# Design review: a minibinder for a bacterial DUF4376 domain-containing protein

Target sequence: MNDWTLTRIQNEWEKDCVIDDIELDRSSLQIPKLHAKYASALSHKKLALIKYENELKDTLKDKWLWFSGKLSKEEIDEKGWEFDPFNGLTVLKTDYDKFFDSDKDIRIINDKIEYLKVTIEFLSDVVSQLTWKHQTIKNIIEWRKFMAGS

Starting binder sequence: NSDDEDDEEFARFVAESISEIPDFDLDALREARSIVRDAFEAAGGESPALARFLRRASREIRRRQ

Every structure and every change in binding described here is predicted, not measured.

## Round 1: Asp3Glu and Phe13Tyr

Both substitutions lie in the binder's first helix. Asp3 has no lasting contact with the target, while Phe13 rests against target His44, Leu47, Ala48 and Lys51.

The pair is expected to improve binding. Glu3 reaches target Lys33, Tyr13 keeps the old ring's partners, and binder Glu20 now packs against target Lys51. A longer acidic side chain may suit the nearby lysine, though neither substitution is tested alone. Both carry forward.

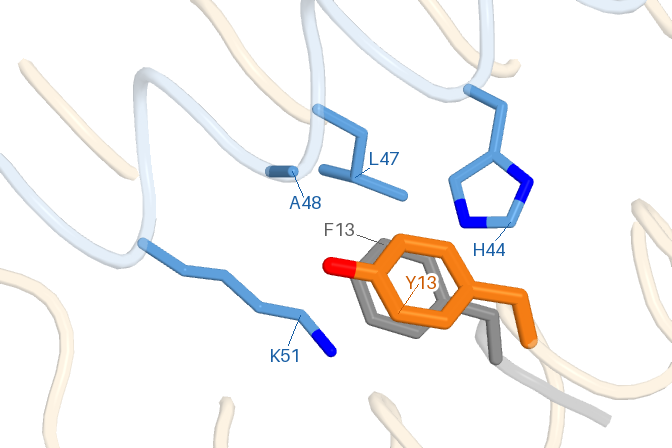
Phe13Tyr beside target His44, Leu47, Ala48 and Lys51, with the old side chain in gray, the new one in orange and target residues in blue. Throughout, dashed lines are the polar contacts of just the one model drawn; a bond that most other predictions lack is treated as absent in the text.

## Round 2: Asp6Ala and Asp7Ile

Early in the first helix, binder Asp6 grazes target Met1, Lys37 and Ser40, and binder Asp7 just reaches the same serine.

In this mutant, predicted binding is enhanced over the best design so far. Ala6 settles against target Lys37, and Ile7 lightly meets target Ala36 and Ser40. That lysine also gains a hydrogen bond from binder Ser2 and packing from binder Glu3. Farther along, binder Phe24 meets target Leu47, while backbone hydrogen bonds to target Asn54 are lost. Replacing carboxylates, which are costly to bury, with nonpolar groups probably lets the helix sit closer. Both substitutions are kept.

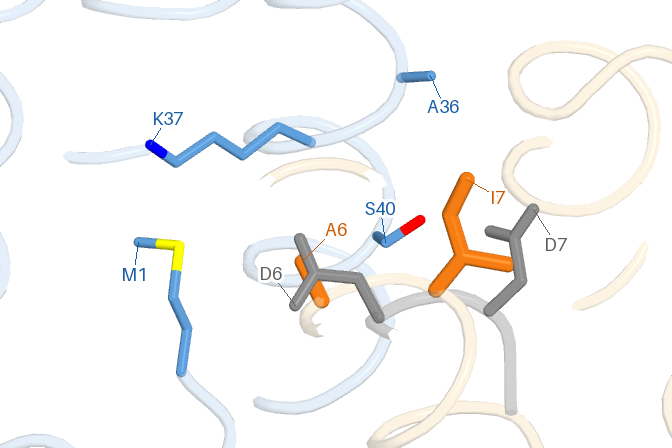
Asp6Ala and Asp7Ile with target Met1, Ala36, Lys37 and Ser40.

## Round 3: Glu9Asp and Ser17Tyr

In the first helix, binder Glu9 hydrogen-bonds to the backbone of target Met1 and Asn2, and binder Ser17 hydrogen-bonds to target Lys51.

The predicted change in binding is a large decrease. The binder cannot be placed reliably, so its new contacts are unknown. Aspartate may fall short of the target backbone, or tyrosine may be too bulky beside the lysine. Neither is kept.

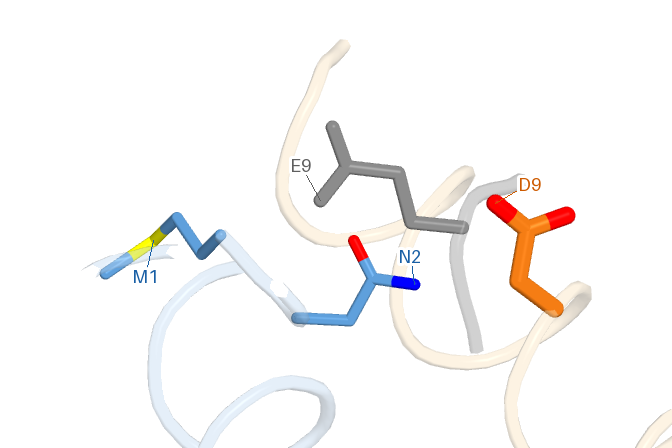
Glu9Asp, overlaid on the earlier design's pose, near target Met1 and Asn2.

## Round 4: Glu9Lys and Ala28Ile

Binder Glu9 bonds to the target's N-terminal backbone and leans on its Asn2. Binder Ala28, in the second helix, brushes target Ile50 and Asn54.

These substitutions are expected to weaken binding sharply, and they are dropped. No dependable complex emerges. Reversing the charge at position 9 could disturb the first helix's seating, and a branched residue at 28 could crowd the target surface.

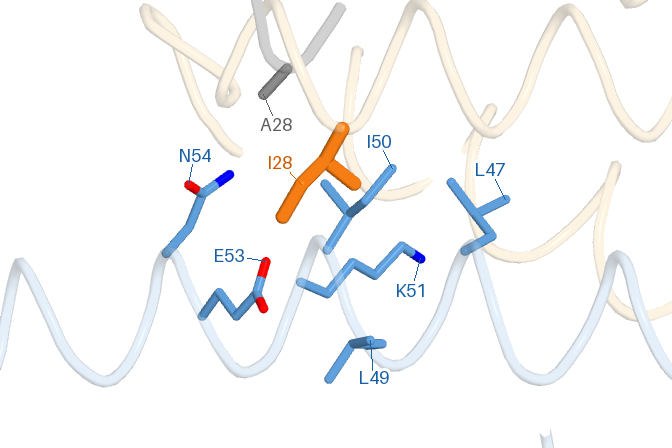
Ala28Ile, overlaid on the earlier pose, near target Leu47, Ile50, Lys51 and Asn54.

## Round 5: Ile7Thr and Glu9Tyr

Binder Ile7 sits at the edge of target Ala36 and Ser40, and binder Glu9 holds the backbone of target Met1 and Asn2.

The mutant's computed binding is greatly diminished, and its position on the target is uncertain. Threonine gives up nonpolar surface, while tyrosine puts a large ring in place of a flexible acid. Either could be responsible, and the best design so far stands.

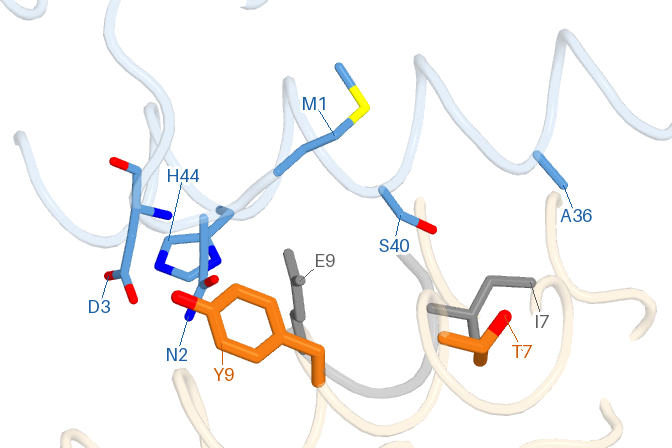
Ile7Thr and Glu9Tyr, overlaid on the earlier pose, with target Met1, Asn2, Ala36, Ser40 and His44.

## Round 6: Ser2Ala and Glu9Gln

Binder Ser2 hydrogen-bonds to target Lys37, and binder Glu9 to the start of the target chain.

For this pair, the prediction is a steep decrease in binding, with no trustworthy arrangement to inspect. Alanine lacks the serine hydroxyl. Glutamine retains glutamate's length and can still form hydrogen bonds, so the missing hydroxyl or the missing charge is a plausible cause. Both are set aside.

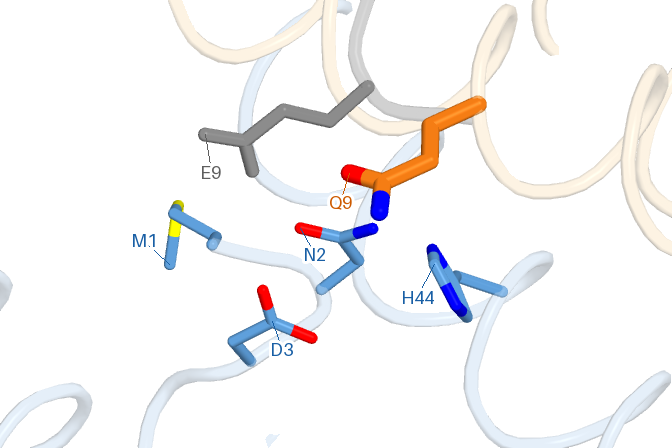
Glu9Gln, overlaid on the earlier pose, with target Met1, Asn2, Asp3 and His44.

## Round 7: Glu9Asp and Ser17Leu

The outgoing binder residues both make hydrogen bonds: Glu9 to the backbone of target Met1 and Asn2, and Ser17 to target Lys51.

The substitutions are expected to strengthen binding, and both carry forward. Those hydrogen bonds give way to light contacts, Asp9 with target Trp4 and His44, and Leu17 with target Leu47 and Lys51. Binder Ile7 now packs against target Ala36 and binder Phe10 against target Ser40, although binder Tyr13 and Phe24 lose some packing.

This variant differs from that of round 3 only at position 17, so leucine is strongly favored over tyrosine in this setting. It probably fits the nonpolar parts of target Leu47 and Lys51 without the bulk of a ring. Whether Asp9 itself helps is unresolved.

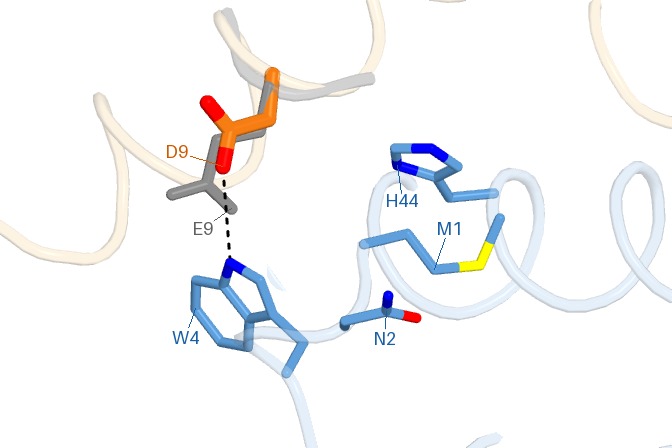
Glu9Asp with target Met1, Asn2, Trp4 and His44.

## Round 8: Ser2Gly and Ala43Leu

In the best design so far, Ser2 hydrogen-bonds to target Glu12 and Lys37. Binder Ala43, in the second helix, only skims target Ala36.

Predicted binding is roughly preserved in the mutant. Gly2 lies loosely by target Trp4, Glu12 and Lys37, while Leu43 presses against target Ala36. Binder Leu17 and Val36 gain packing with target Leu47, but binder Ile35 loses its backbone hydrogen bond to target Ser43. Added nonpolar contact may offset the lost polar bonds. The pair is not adopted.

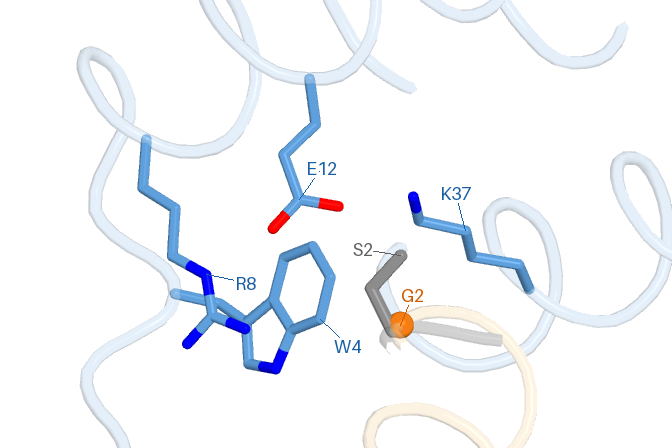
Ser2Gly with target Trp4, Arg8, Glu12 and Lys37.

## Round 9: Glu31Asp and Ala39Ile

On the second helix, binder Glu31 lies against target Ile50. Binder Ala39 makes glancing contact with the target's Ala39, Ser40 and Ser43.

The computed effect on binding is a large decrease, and neither substitution stays. With no reliable placement, the cause is conjecture: isoleucine may wedge apart closely approaching helices, or the shorter aspartate may cover less of target Ile50.

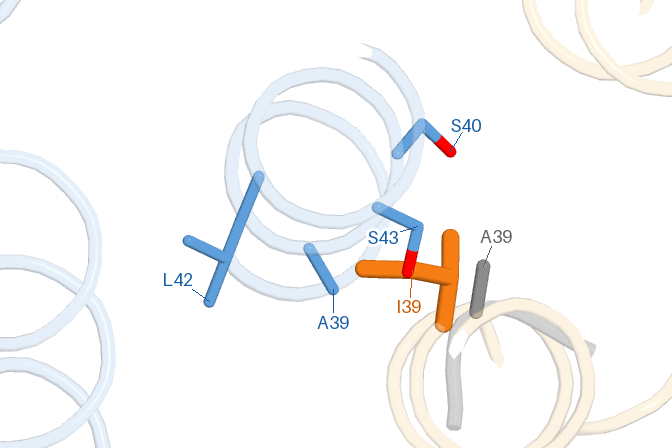
Binder Ala39Ile, overlaid on the earlier pose, with target Ala39, Ser40, Leu42 and Ser43.

## Round 10: Asn1Gly and Ser2Gly

At the binder's N-terminus, Asn1 has no regular partner, while Ser2 bonds to target Glu12 and Lys37.

The two glycines are expected to weaken binding greatly, and no well-defined complex results. Gly2 is tolerated alongside Leu43 in round 8, so that leucine may have compensated for it, or consecutive glycines may fray the start of the helix. The best design so far is unchanged.

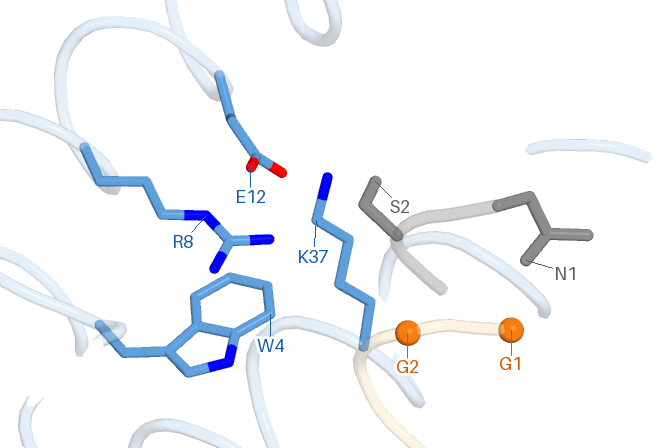
Asn1Gly and Ser2Gly, overlaid on the earlier pose, with target Trp4, Arg8, Glu12 and Lys37.

## Round 11: Glu3Asp and Phe24Tyr

Binder Glu3 runs along target Lys33 and Lys37, close to the like charge of target Asp16. Phe24, in the binder loop after the first helix, grazes target Ile50.

The mutant's modelled binding is about the same. Asp3 forms a salt bridge with target Lys37 but sits near both Glu12 and Asp16 of the target, and binder Ser2 loses its bond to that lysine. Tyr24 rests more fully on target Ile50. The gains and costs seem to cancel, and neither substitution is retained.

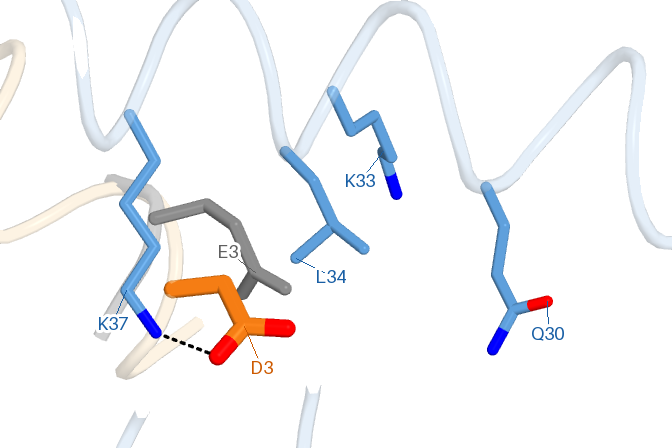
Glu3Asp with target Gln30, Lys33, Leu34 and Lys37.

## Round 12: Glu3Asp and Ala32Ile

Binder Glu3 again starts against target Lys33 and Lys37. Binder Ala32, in the second helix, is just within reach of target Leu47 and Ile50.

The prediction shows essentially no change in binding, so the pair is left behind. Asp3 makes the same salt bridge, with the same acidic neighbors. Ile32 packs against target Leu47, but binder Ser2 releases target Lys37 and binder Glu20 loses its salt bridge to target Lys51. The variant appears to exchange interactions without a net gain.

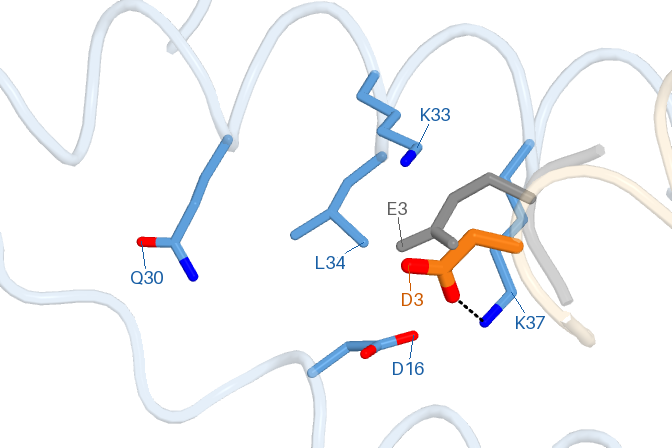
Glu3Asp with target Asp16, Gln30, Lys33, Leu34 and Lys37.

## Round 13: Ile7Asp and Leu17Ser

These substitutions restore two starting residues. Binder Ile7 covers target Ala36, and binder Leu17 lightly meets target Leu47 and Lys51.

The reversions are expected to reduce binding substantially and are discarded. The complex is too uncertain to give contacts. Losing nonpolar side chains at separate points along the first helix likely loosens it, although the share due to each is unknown.

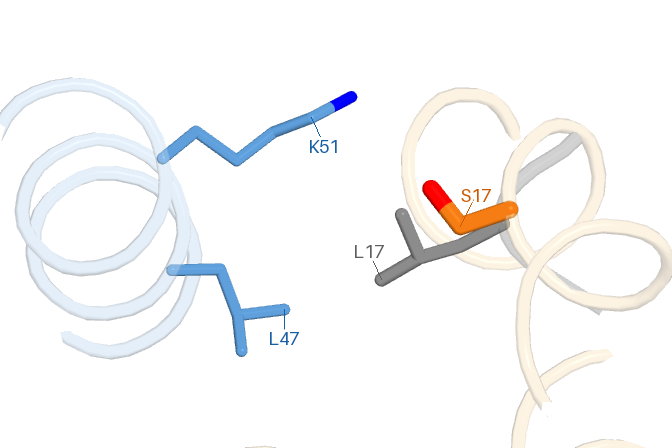
Leu17Ser, overlaid on the earlier pose, with target Leu47 and Lys51.

## Round 14: Tyr13Phe and Leu17Ile

Binder Tyr13 lies on target His44 and Leu47. One turn along, binder Leu17 borders target Leu47 and Lys51.

In the mutant, predicted binding is largely maintained. Phe13 keeps the ring's contacts and adds target Ala48 and Lys51, and Ile17 packs against target Leu47. Binder Phe10, however, draws away from target Ser40, and binder Ala42 from target His35. The patch seems to accept similar shapes, with no clear need for the tyrosine hydroxyl. Tyr13 and Leu17 remain.

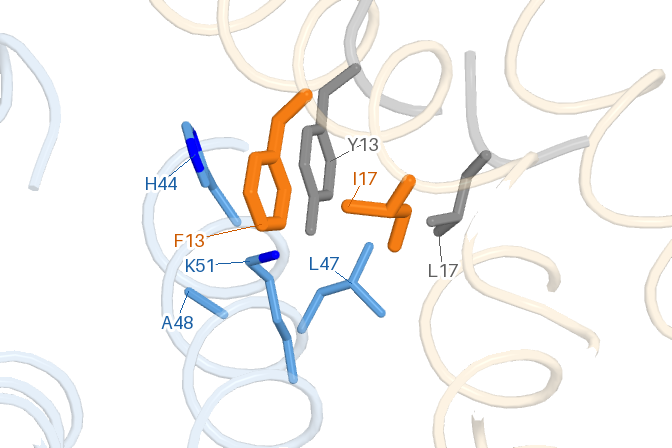
Tyr13Phe and Leu17Ile with target His44, Leu47, Ala48 and Lys51.

## Round 15: Glu31Leu and Ala32Tyr

These neighbors on the binder's second helix both face target Ile50. Glu31 packs against it, while Ala32 brushes it and target Leu47.

The modelled change is a large drop in binding, without a credible bound arrangement. Since isoleucine is accommodated at position 32 in round 12, tyrosine may exceed the available room. Alternatively, Glu31 may matter, as it is also replaced in round 9. Neither substitution is taken up.

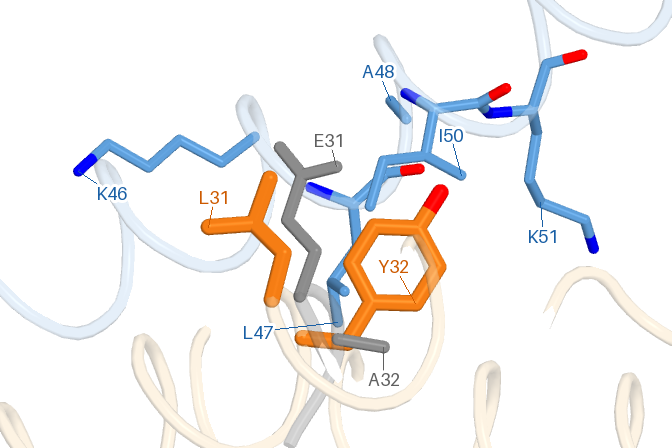
Glu31Leu and Ala32Tyr, overlaid on the earlier pose, with target Lys46, Leu47, Ile50 and Lys51.

## Round 16: Ala6Asp and Ile7Ala

Binder Ala6 sits against target Trp4 and Lys37, and binder Ile7 against target Ala36.

The pair is expected to weaken binding markedly and is not kept. Asp6 makes only faint contact with target Trp4, Lys37 and Ser40, Ala7 has no stable partner, and binder Ser2 loses its hydrogen bonds. Gains elsewhere, including a salt bridge from binder Asp25 to target Lys57, do not make up the difference. As in round 2, close nonpolar packing here appears to support the polar bonds nearby.

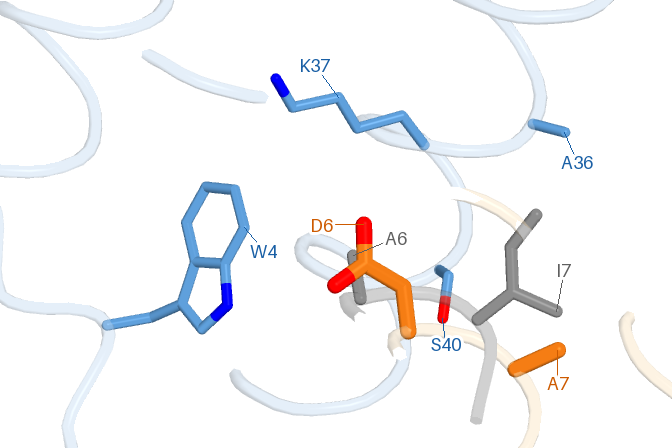
Ala6Asp and Ile7Ala with target Trp4, Ala36, Lys37 and Ser40.

## Round 17: Ala6Gly and Asp9Glu

The methyl group of binder Ala6 lies by target Trp4 and Lys37, while binder Asp9 skims target Trp4 and His44.

The mutant's predicted binding is much diminished. Gly6 only grazes target Met1 and Ser40, and Glu9 leans on that methionine. Binder Ser2 loses its bond to target Glu12, and binder Glu5 its salt bridge to target Arg8. Glycine removes packing and tends to destabilize helices, which makes it a likely cause, though Glu9 may contribute. Both are dropped.

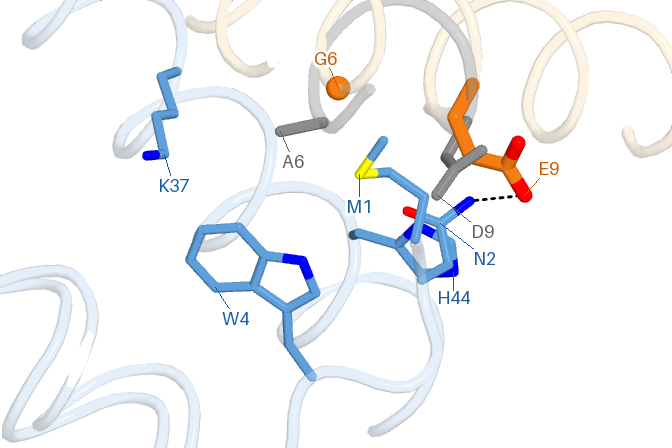
Ala6Gly and Asp9Glu with target Met1, Asn2, Trp4, Lys37 and His44.

## Round 18: Asp9Arg and Leu17Tyr

Both binder residues make light contacts, Asp9 with target Trp4 and His44, and Leu17 with target Leu47 and Lys51.

The computed change in binding is a large decrease, and the binder finds no convincing position. Tyrosine at 17 may crowd the site, as suspected from round 3, and arginine reverses the charge at 9, as lysine does in round 4. Neither carries forward.

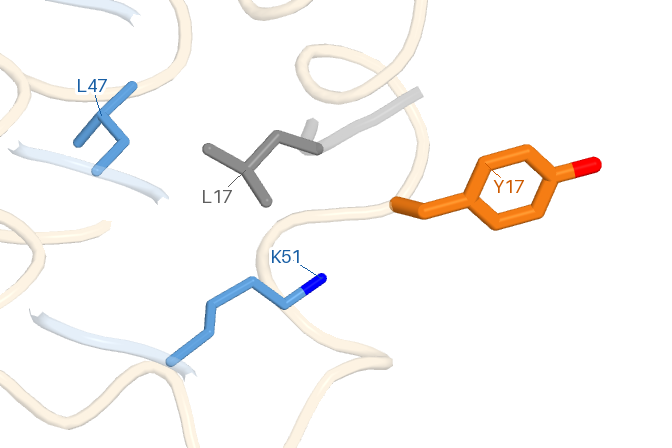
Leu17Tyr, overlaid on the earlier pose, with target Leu47 and Lys51.

## The resulting design

The best design overall comes from round 7: NSEDEAIEDFARYVAELISEIPDFDLDALREARSIVRDAFEAAGGESPALARFLRRASREIRRRQ

It carries Asp3Glu, Asp6Ala, Asp7Ile, Glu9Asp, Phe13Tyr and Ser17Leu. It is predicted to bind far better than the starting design, and its interface is modelled with confidence.

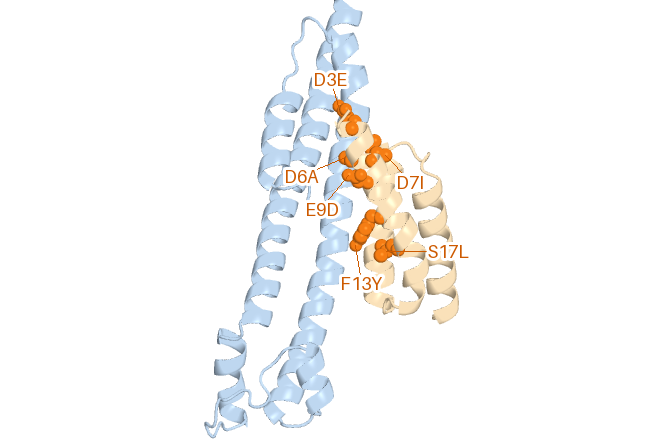
The whole final complex, with the target in pale blue, the binder in pale orange and side chains that differ from the start as orange spheres.

## What this target wants from a binder

The predictions favor a largely nonpolar face laid along the target helix from Lys33 to Lys51. At its center, binder Phe10 covers target Ser40, Ser43, His44 and Leu47, and binder Ile35 meets target Ser43, Lys46 and Leu47. Neither is varied, so their importance is inferred from contacts alone. Around them, the favored binder residues are alanine at 6 against target Trp4 and Lys37, isoleucine at 7 over target Ala36, tyrosine or phenylalanine at 13, and leucine or isoleucine at 17.

Polar residues frame this face in the modelled complex. Binder Ser2 bonds to target Glu12 and Lys37, binder Glu5 pairs with target Arg8, and binder Glu20 with target Lys51. Either acid appears acceptable at binder position 3. An acid at 9 and glutamate at 31 are the safer choices, since every variant lacking one has much weaker predicted binding, though always alongside a second substitution.

The predictions argue most directly against tyrosine at binder position 17. On the less certain evidence of paired substitutions, they also disfavor aspartate or glycine at 6, small or polar residues at 7, consecutive N-terminal glycines, isoleucine at 28 or 39, and tyrosine at 32. Extra packing or a new salt bridge need not improve predicted binding when it displaces existing interactions.